Researcher: What is the target, and what is being designed against it?

Modeller: The target is a mannose-6-phosphate isomerase of the cupin superfamily from Pseudonocardia, possibly just one domain of it. The binder is a 121-residue nanobody.

Researcher: The target sequence is: MDELVRGHDDGDPERWDDAVGGTLTFRALFGRTLTATSDLTAGVAEFAPGEHLAAHWHHAAEIYLVTAGHGTVRLGDDLLDVRAGSTVFVPGGRVHGVRNTGVTPLSVFYVLAADDVADVAYHFTGDDHGPG

The starting nanobody is: QVQLVESGGGLVQAGGSLRLSCAASGYTFSISAMGWFRQAPGKEREGVAAMILKSGLRLYADSVKGRFTISRDKGKNTVYLQMDSLKPEDTATYYCAAFQYDSSGRLEMHWGQGTQVTVSS

In silico complex, binder last:
Amino acid sequence: MDELVRGHDDGDPERWDDAVGGTLTFRALFGRTLTATSDLTAGVAEFAPGEHLAAHWHHAAEIYLVTAGHGTVRLGDDLLDVRAGSTVFVPGGRVHGVRNTGVTPLSVFYVLAADDVADVAYHFTGDDHGPG
Amino acid sequence: QVQLVESGGGLVQAGGSLRLSCAASGYTFSISAMGWFRQAPGKEREGVAAMILKSGLRLYADSVKGRFTISRDKGKNTVYLQMDSLKPEDTATYYCAAFQYDSSGRLEMHWGQGTQVTVSS
Repeated sequence: MDELVRGHDDGDPERWDDAVGGTLTFRALFGRTLTATSDLTAGVAEFAPGEHLAAHWHHAAEIYLVTAGHGTVRLGDDLLDVRAGSTVFVPGGRVHGVRNTGVTPLSVFYVLAADDVADVAYHFTGDDHGPG
Repeated sequence: QVQLVESGGGLVQAGGSLRLSCAASGYTFSISAMGWFRQAPGKEREGVAAMILKSGLRLYADSVKGRFTISRDKGKNTVYLQMDSLKPEDTATYYCAAFQYDSSGRLEMHWGQGTQVTVSS
């Protein structure tokens, strides 16, 4: 079944919670098991206050659109404040991370140049300087 | 479901203090954070403060930094909001919130019924 239109709140949640990679929940909206794709996977990552995806890189390029809340995005050595409406391009291989620095939920729509998140090799660098 | 019960609201003069409390009971497993929101008449509900329960990290909206302090009882799902140097613009209904993952892993917000804080000039 190929669904080509999905709502922001669709998808089955998957919990990411470990000491190295951080804590968040994400929901795939498009990917190999959901959509006939060979190019892109997309979904929504959600962060409670203080939750984060630690600094990492992968070969796939990525786009973020912040759909709710505000936080901090790491790009290489830069820490950039983002809020609803902010869009971020992450080149393949570039170290990046996301942290909810606000008191409300942070929601980020992501697009990855891969067929599925499971196909992406995440390389955590261990140099996240944020709390948590 | 988690139940959230607030108390401690009231009427206070500008410059005064109040302490709000919120106890979580019922299904409290997987609460990531607890916090406080407020809503003045005709305005959107806004976040005030949050505490990450695992780490104890405290987060504040800019409008209350230095005046409000969130805290918790050790080993309990009870949080407090100490509100000092209150201003008339702090007048609002204050809601306790819990950021909780449900059994399928979806992040949800749960709300108390609210407690009124009125700051007179």

Where does it sit?

Modeller: Mainly on the target's loop around P49 and its stretch from V103 to P105, and on neighbouring strands carrying R15, T25 and E51. The nanobody reaches them chiefly with CDR2 and CDR3. Numbering runs sequentially along each chain, with no antibody scheme. Every structure and binding effect here is a computed prediction, not a measurement.

Researcher: Each trial changes one nanobody residue in the parent sequence, meaning the best design so far. What consequence does L57N, in CDR2, have for binding?

Modeller: Predicted binding becomes stronger, and N57 enters the parent sequence. Neither leucine nor asparagine keeps a steady hold on the target here, so the contacts do not explain the gain.

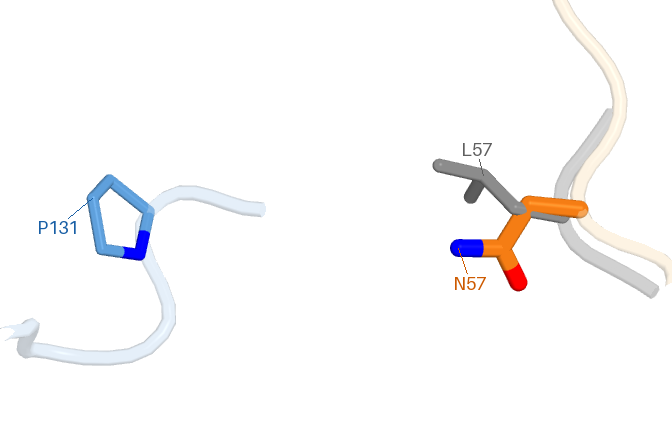
Close-up of L57N near target P131, with the old side chain in gray, the new one in orange and the target in blue. These views use one predicted model apiece and draw its polar contacts as dashes; the text goes by what most predictions agree on, which may be fewer bonds.

Researcher: Does S32R, in CDR1, leave affinity intact?

Modeller: No, predicted affinity drops sharply. The small serine only grazes the target's A48 and E51, and with arginine there is no reliable model of the complex. A positive charge might seem a good partner for E51, but the long side chain may not fit, or may be repelled by the target's R15.

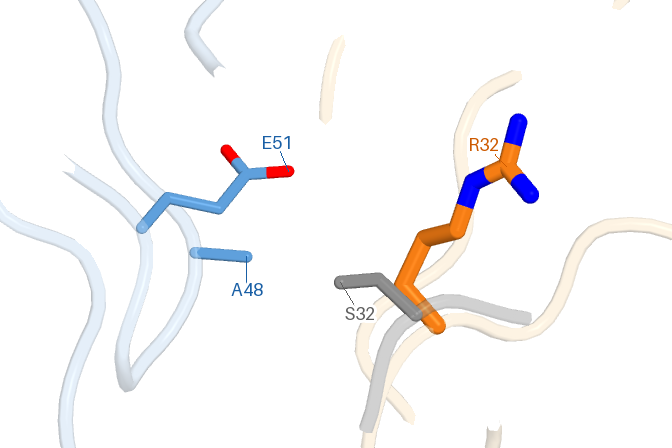
Close-up of S32R with target A48 and E51.

Researcher: If the nanobody carried Y101W, in CDR3, would binding get stronger?

Modeller: No, it is expected to weaken greatly. The tyrosine lies against the target's R15 and E51 and hydrogen-bonds to both. With tryptophan, no dependable binding position emerges. Its larger ring system lacks the hydroxyl and probably cannot reproduce that arrangement.

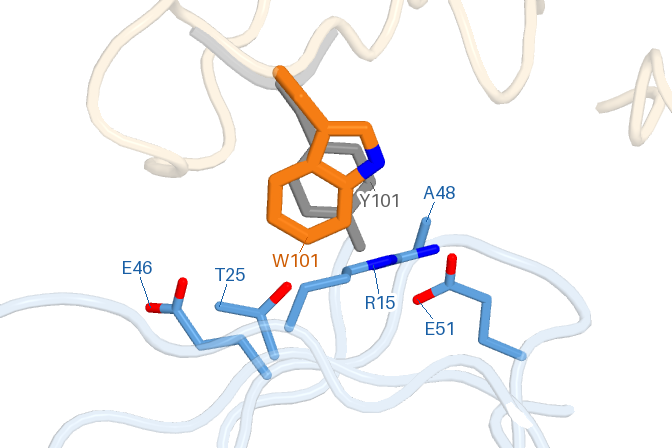
Close-up of Y101W with target residues including R15, T25 and E51.

Researcher: Compared with the parent sequence, does F99Y, also in CDR3, improve binding?

Modeller: No, modelled binding declines steeply. The phenylalanine rests on the target's P49, T104 and P105. Tyrosine keeps both prolines and adds a hydrogen bond to the backbone of the target's V103, but loses T104. Accommodating the hydroxyl may cost more than the bond returns in this sequence, though the contacts hardly account for so large a drop.

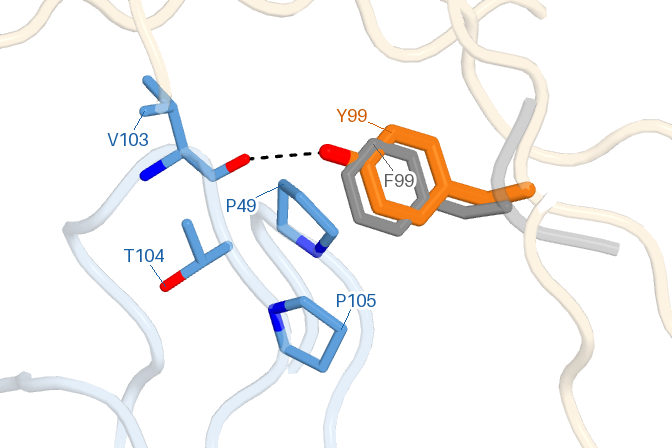
Close-up of F99Y with target P49, V103, T104 and P105.

Researcher: What does F99V do to binding?

Modeller: Predicted binding is essentially unchanged, so F99 stays. Valine still reaches the target's P49 and P105, though not T104. Its neighbours adjust: the nanobody's A50 and L59 lose the target's P49, while L59 picks up V103 and the nanobody's M109 picks up T104. Nonpolar contact with the two prolines seems to be enough, without an aromatic ring.

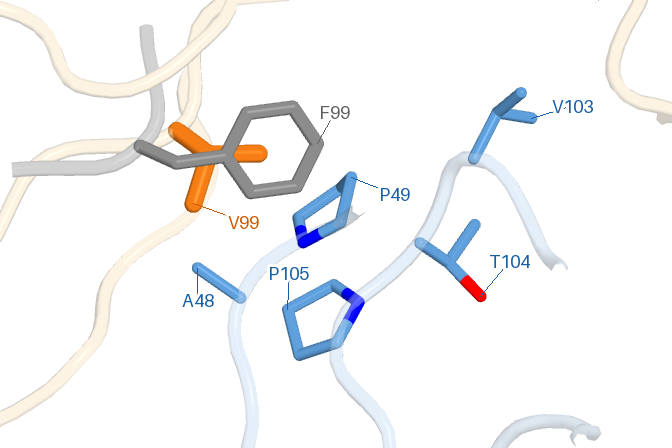
Close-up of F99V with target residues including P49, T104 and P105.

Researcher: Does affinity survive Y101L?

Modeller: No, computed affinity falls a long way, and the nanobody cannot be placed on the target with confidence. Leucine has neither the tyrosine's flat ring nor any side-chain group to hydrogen-bond with the target's R15 and E51. Hydrophobic bulk alone appears to be a poor match for this charged patch.

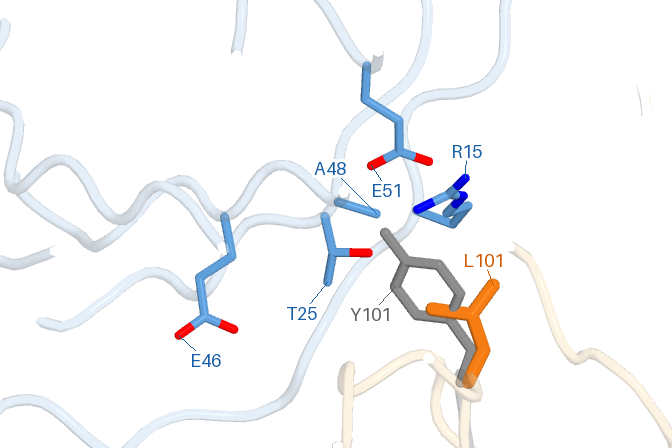
Close-up of Y101L with target residues including R15, T25 and E51.

Researcher: Would the CDR3 change M109T make binding stronger?

Modeller: Yes, it is predicted to, and T109 joins N57 in the parent sequence. Methionine presses on the target's P105, whereas the shorter threonine only brushes it. Elsewhere, the nanobody's Y101 gains contact with the target's T25, and its R106 with P13, while its F99 loses the target's T104. The smaller residue may let CDR3 settle better, which would put the benefit away from the changed position.

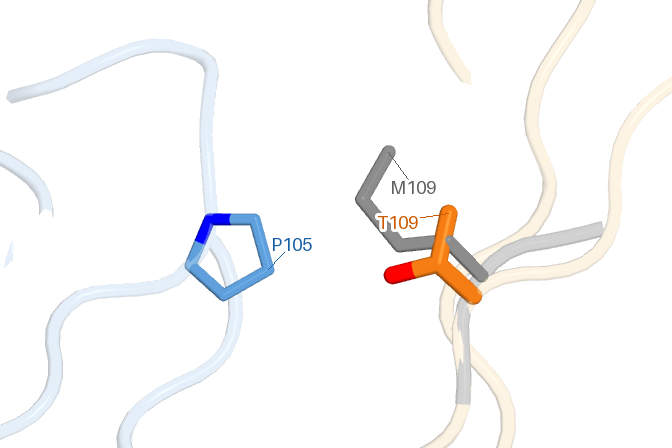
Close-up of M109T with target P105.

Researcher: Does a Y101F version bind better than this parent sequence?

Modeller: No, predicted binding is far worse, with no trustworthy model of the complex. Here the tyrosine lies against the target's R15, T25 and E51 and hydrogen-bonds to E51. Phenylalanine keeps the ring and removes only the hydroxyl, which points to that group, and probably its bond to E51, as an anchor.

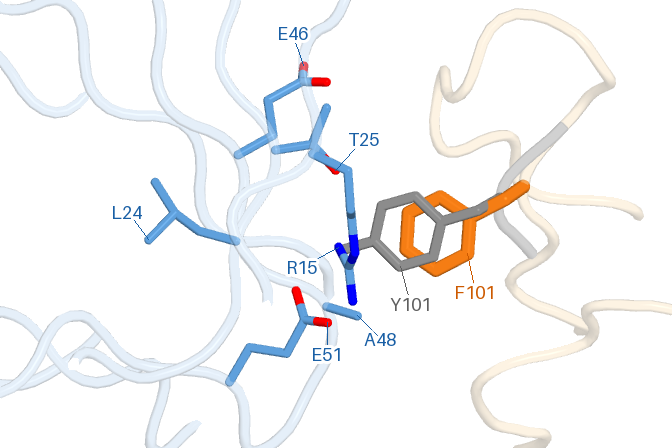
Close-up of Y101F with target residues including R15, T25 and E51.

Researcher: What consequence does F99Y have now that T109 is present?

Modeller: Practically none in the prediction, and F99 is retained. Both rings sit on the target's P49 and P105, and tyrosine again hydrogen-bonds to the V103 backbone. This time the phenylalanine has no contact with the target's T104 to give up, which may be why the earlier penalty disappears. The same change can fare differently after a single substitution elsewhere, and the extra bond brings no gain in either setting.

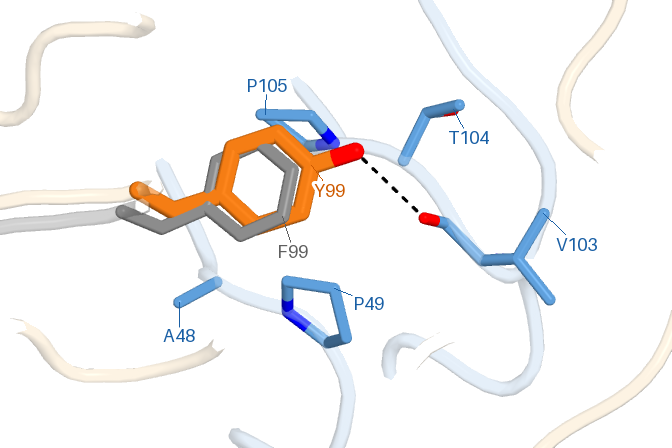
Close-up of F99Y in the T109 background, with target residues including P49, V103 and P105.

Researcher: Is affinity preserved with I52N, in CDR2?

Modeller: Predicted affinity actually increases, so N52 is carried forward. Isoleucine leans on the target's P49 and G50. Asparagine keeps the G50 contact and hydrogen-bonds to the backbone of P49, whose carbonyl is a natural partner for an amide. The nanobody's K54 also gains a salt bridge with the target's D17, and its L59 reaches the target's T101 and G102, although its R106 loses contact with P13. The gain plausibly reflects both the new bond and a better-seated CDR2.

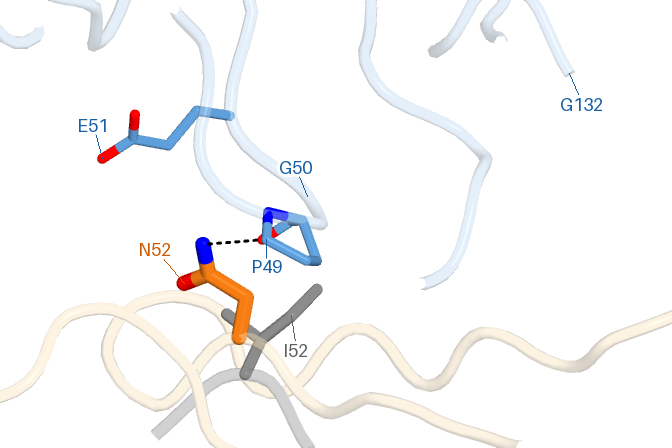
Close-up of I52N with target P49, G50, E51 and G132.

Researcher: If the nanobody carried N57L, restoring the original leucine, would binding strengthen?

Modeller: Yes, modelled binding gets stronger, and L57 returns to the parent sequence. Asparagine only skims the target's G50 and R99, while leucine now rests on G132, the last residue of the target sequence. A hydrogen bond from the nanobody's Y101 to the target's R15 is lost, evidently an affordable loss. Leucine has no steady partner in the starting design, so the intervening changes, perhaps N52 especially, may be what makes it useful.

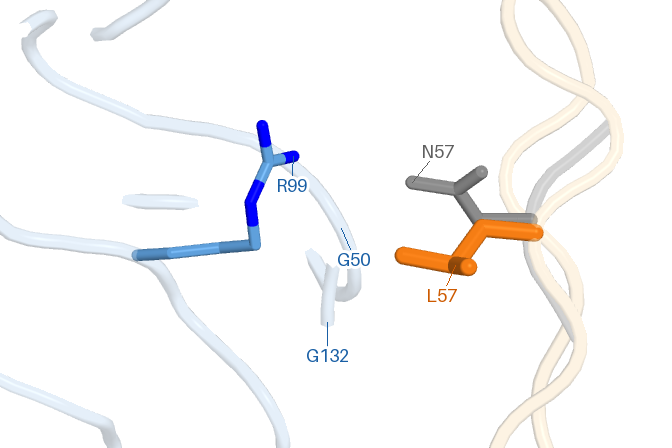
Close-up of N57L with target G50, R99 and G132.

Researcher: Against that parent sequence, is binding improved by S104F, in CDR3?

Modeller: No, predicted binding is on a par, and the serine stays. Serine and phenylalanine alike make only glancing contact with the target's P13, so the ring finds little surface to bury.

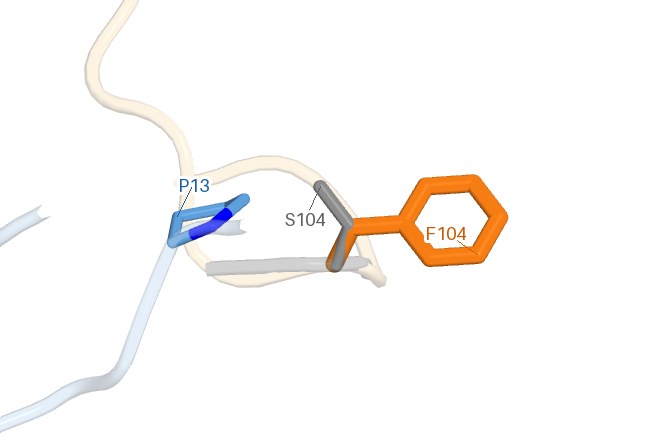
Close-up of S104F with target P13.

Researcher: And what effect does S104M have?

Modeller: Computed binding is again about the same, and the change is not kept. Even flexible methionine does no more than graze the target's P13. This position seems to lie at the rim of the interface, where added hydrophobic bulk is tolerated but earns nothing.

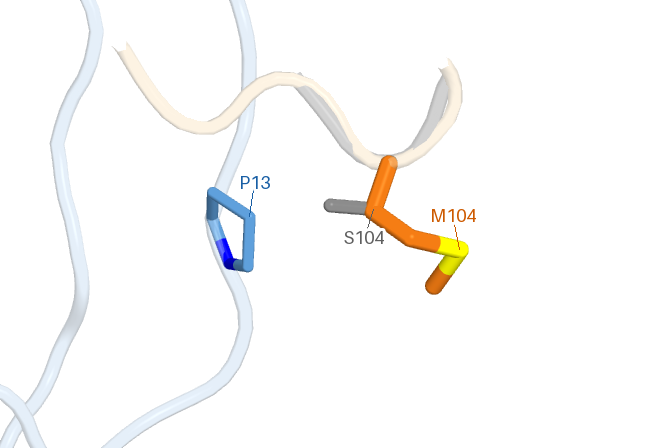
Close-up of S104M with target P13.

Researcher: Does Y101E leave affinity intact?

Modeller: No, predicted affinity drops heavily. Glutamate still touches the target's R15 and forms a salt bridge with it, but gives up the tyrosine's contacts with T25 and E51, including the E51 hydrogen bond. The nanobody's G105 also loses its backbone bond to T25, and its L59 loses the target's G102, while its L107 gains the target's P105. A negative charge near E51 is probably unwelcome, and the salt bridge does not replace a ring and hydroxyl that none of the four substitutes supplies together.

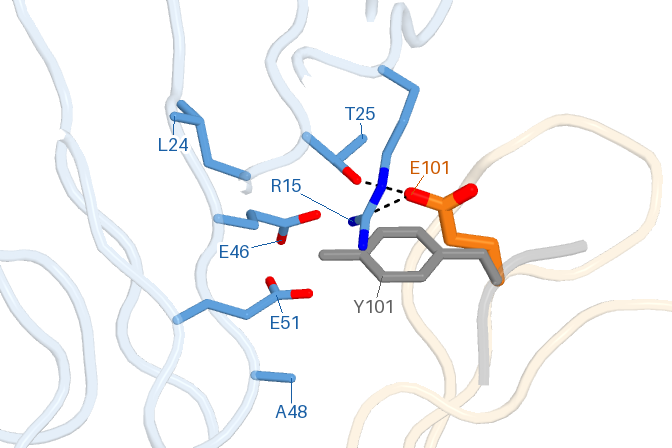
Close-up of Y101E with target residues including R15, T25 and E51.

Researcher: Would S32K give stronger binding?

Modeller: No, it is expected to weaken instead. In this parent sequence the serine hydrogen-bonds to the target's E51. Lysine loses that bond and brings its positive charge close to the target's R15. The nanobody's Y101 regains a hydrogen bond to R15 and its L107 meets the target's P105, but these do not compensate. Together with S32R, this suggests that long, positive side chains do not suit the spot.

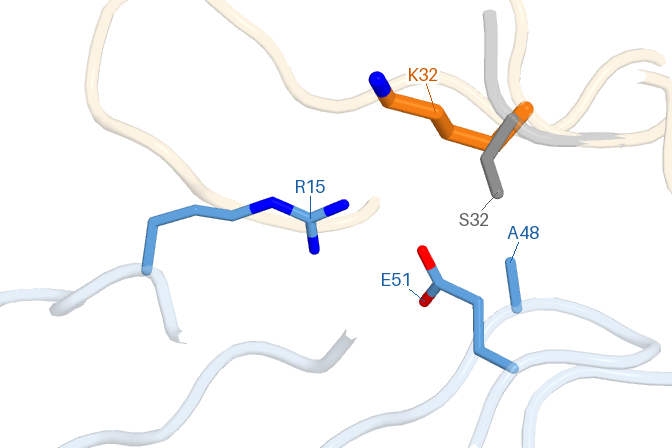
Close-up of S32K with target R15, A48 and E51.

Researcher: Compared with the parent sequence, does G105K, in CDR3, improve binding?

Modeller: No, modelled binding is about level, so the glycine remains. Both residues hydrogen-bond through their backbone to the target's T25. Lysine adds contact with the target's P13, E14 and R15, and the nanobody's Y101 regains its bond to R15. The cost of ordering a long side chain near a like charge may offset those additions.

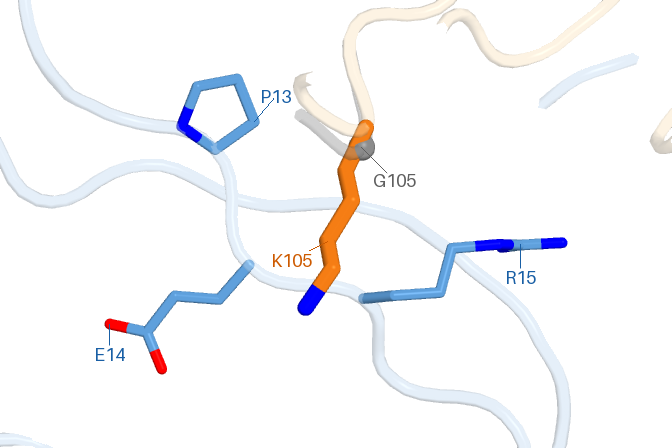
Close-up of G105K with target P13, E14 and R15.

Researcher: Which design is best overall?

Modeller: The one carrying I52N and M109T, with position 57 back at leucine. It is predicted to bind far better than the start, and its interface is modelled with confidence.

Its sequence is: QVQLVESGGGLVQAGGSLRLSCAASGYTFSISAMGWFRQAPGKEREGVAAMNLKSGLRLYADSVKGRFTISRDKGKNTVYLQMDSLKPEDTATYYCAAFQYDSSGRLETHWGQGTQVTVSS

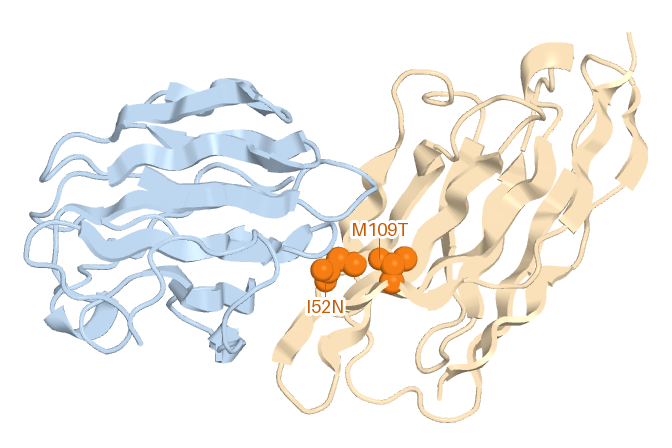
The whole final complex, with the target in pale blue, the nanobody in pale orange and the side chains that differ from the start as orange spheres.

Researcher: So what does this target want from a binder?

Modeller: The predictions favor tyrosine at nanobody position 101, lying against the target's R15, T25 and E51 and hydrogen-bonding to E51, with a small serine at 32 also bonding to E51. Around the target's P49 and P105, they favor a nonpolar residue at nanobody position 99, phenylalanine or, where tried, valine. Asparagine at 52 supplies a bond to the P49 backbone, threonine is preferred to methionine at 109, and leucine suits 57 once those two are present.

The modelled interface also includes nonpolar contacts from the nanobody's A33, F37, A50, L59 and L107, the salt bridge from K54 to the target's D17, and bonds from G105 and R106 to the target's T25 and its D9 and G11 backbone. Of these, only position 105 is varied, and it tolerates lysine.

The predictions disfavor replacing the nanobody's Y101, even with phenylalanine, and putting arginine or lysine at 32. Tyrosine at 99 is neutral at best, and extra bulk at 104 or 105 brings no expected gain.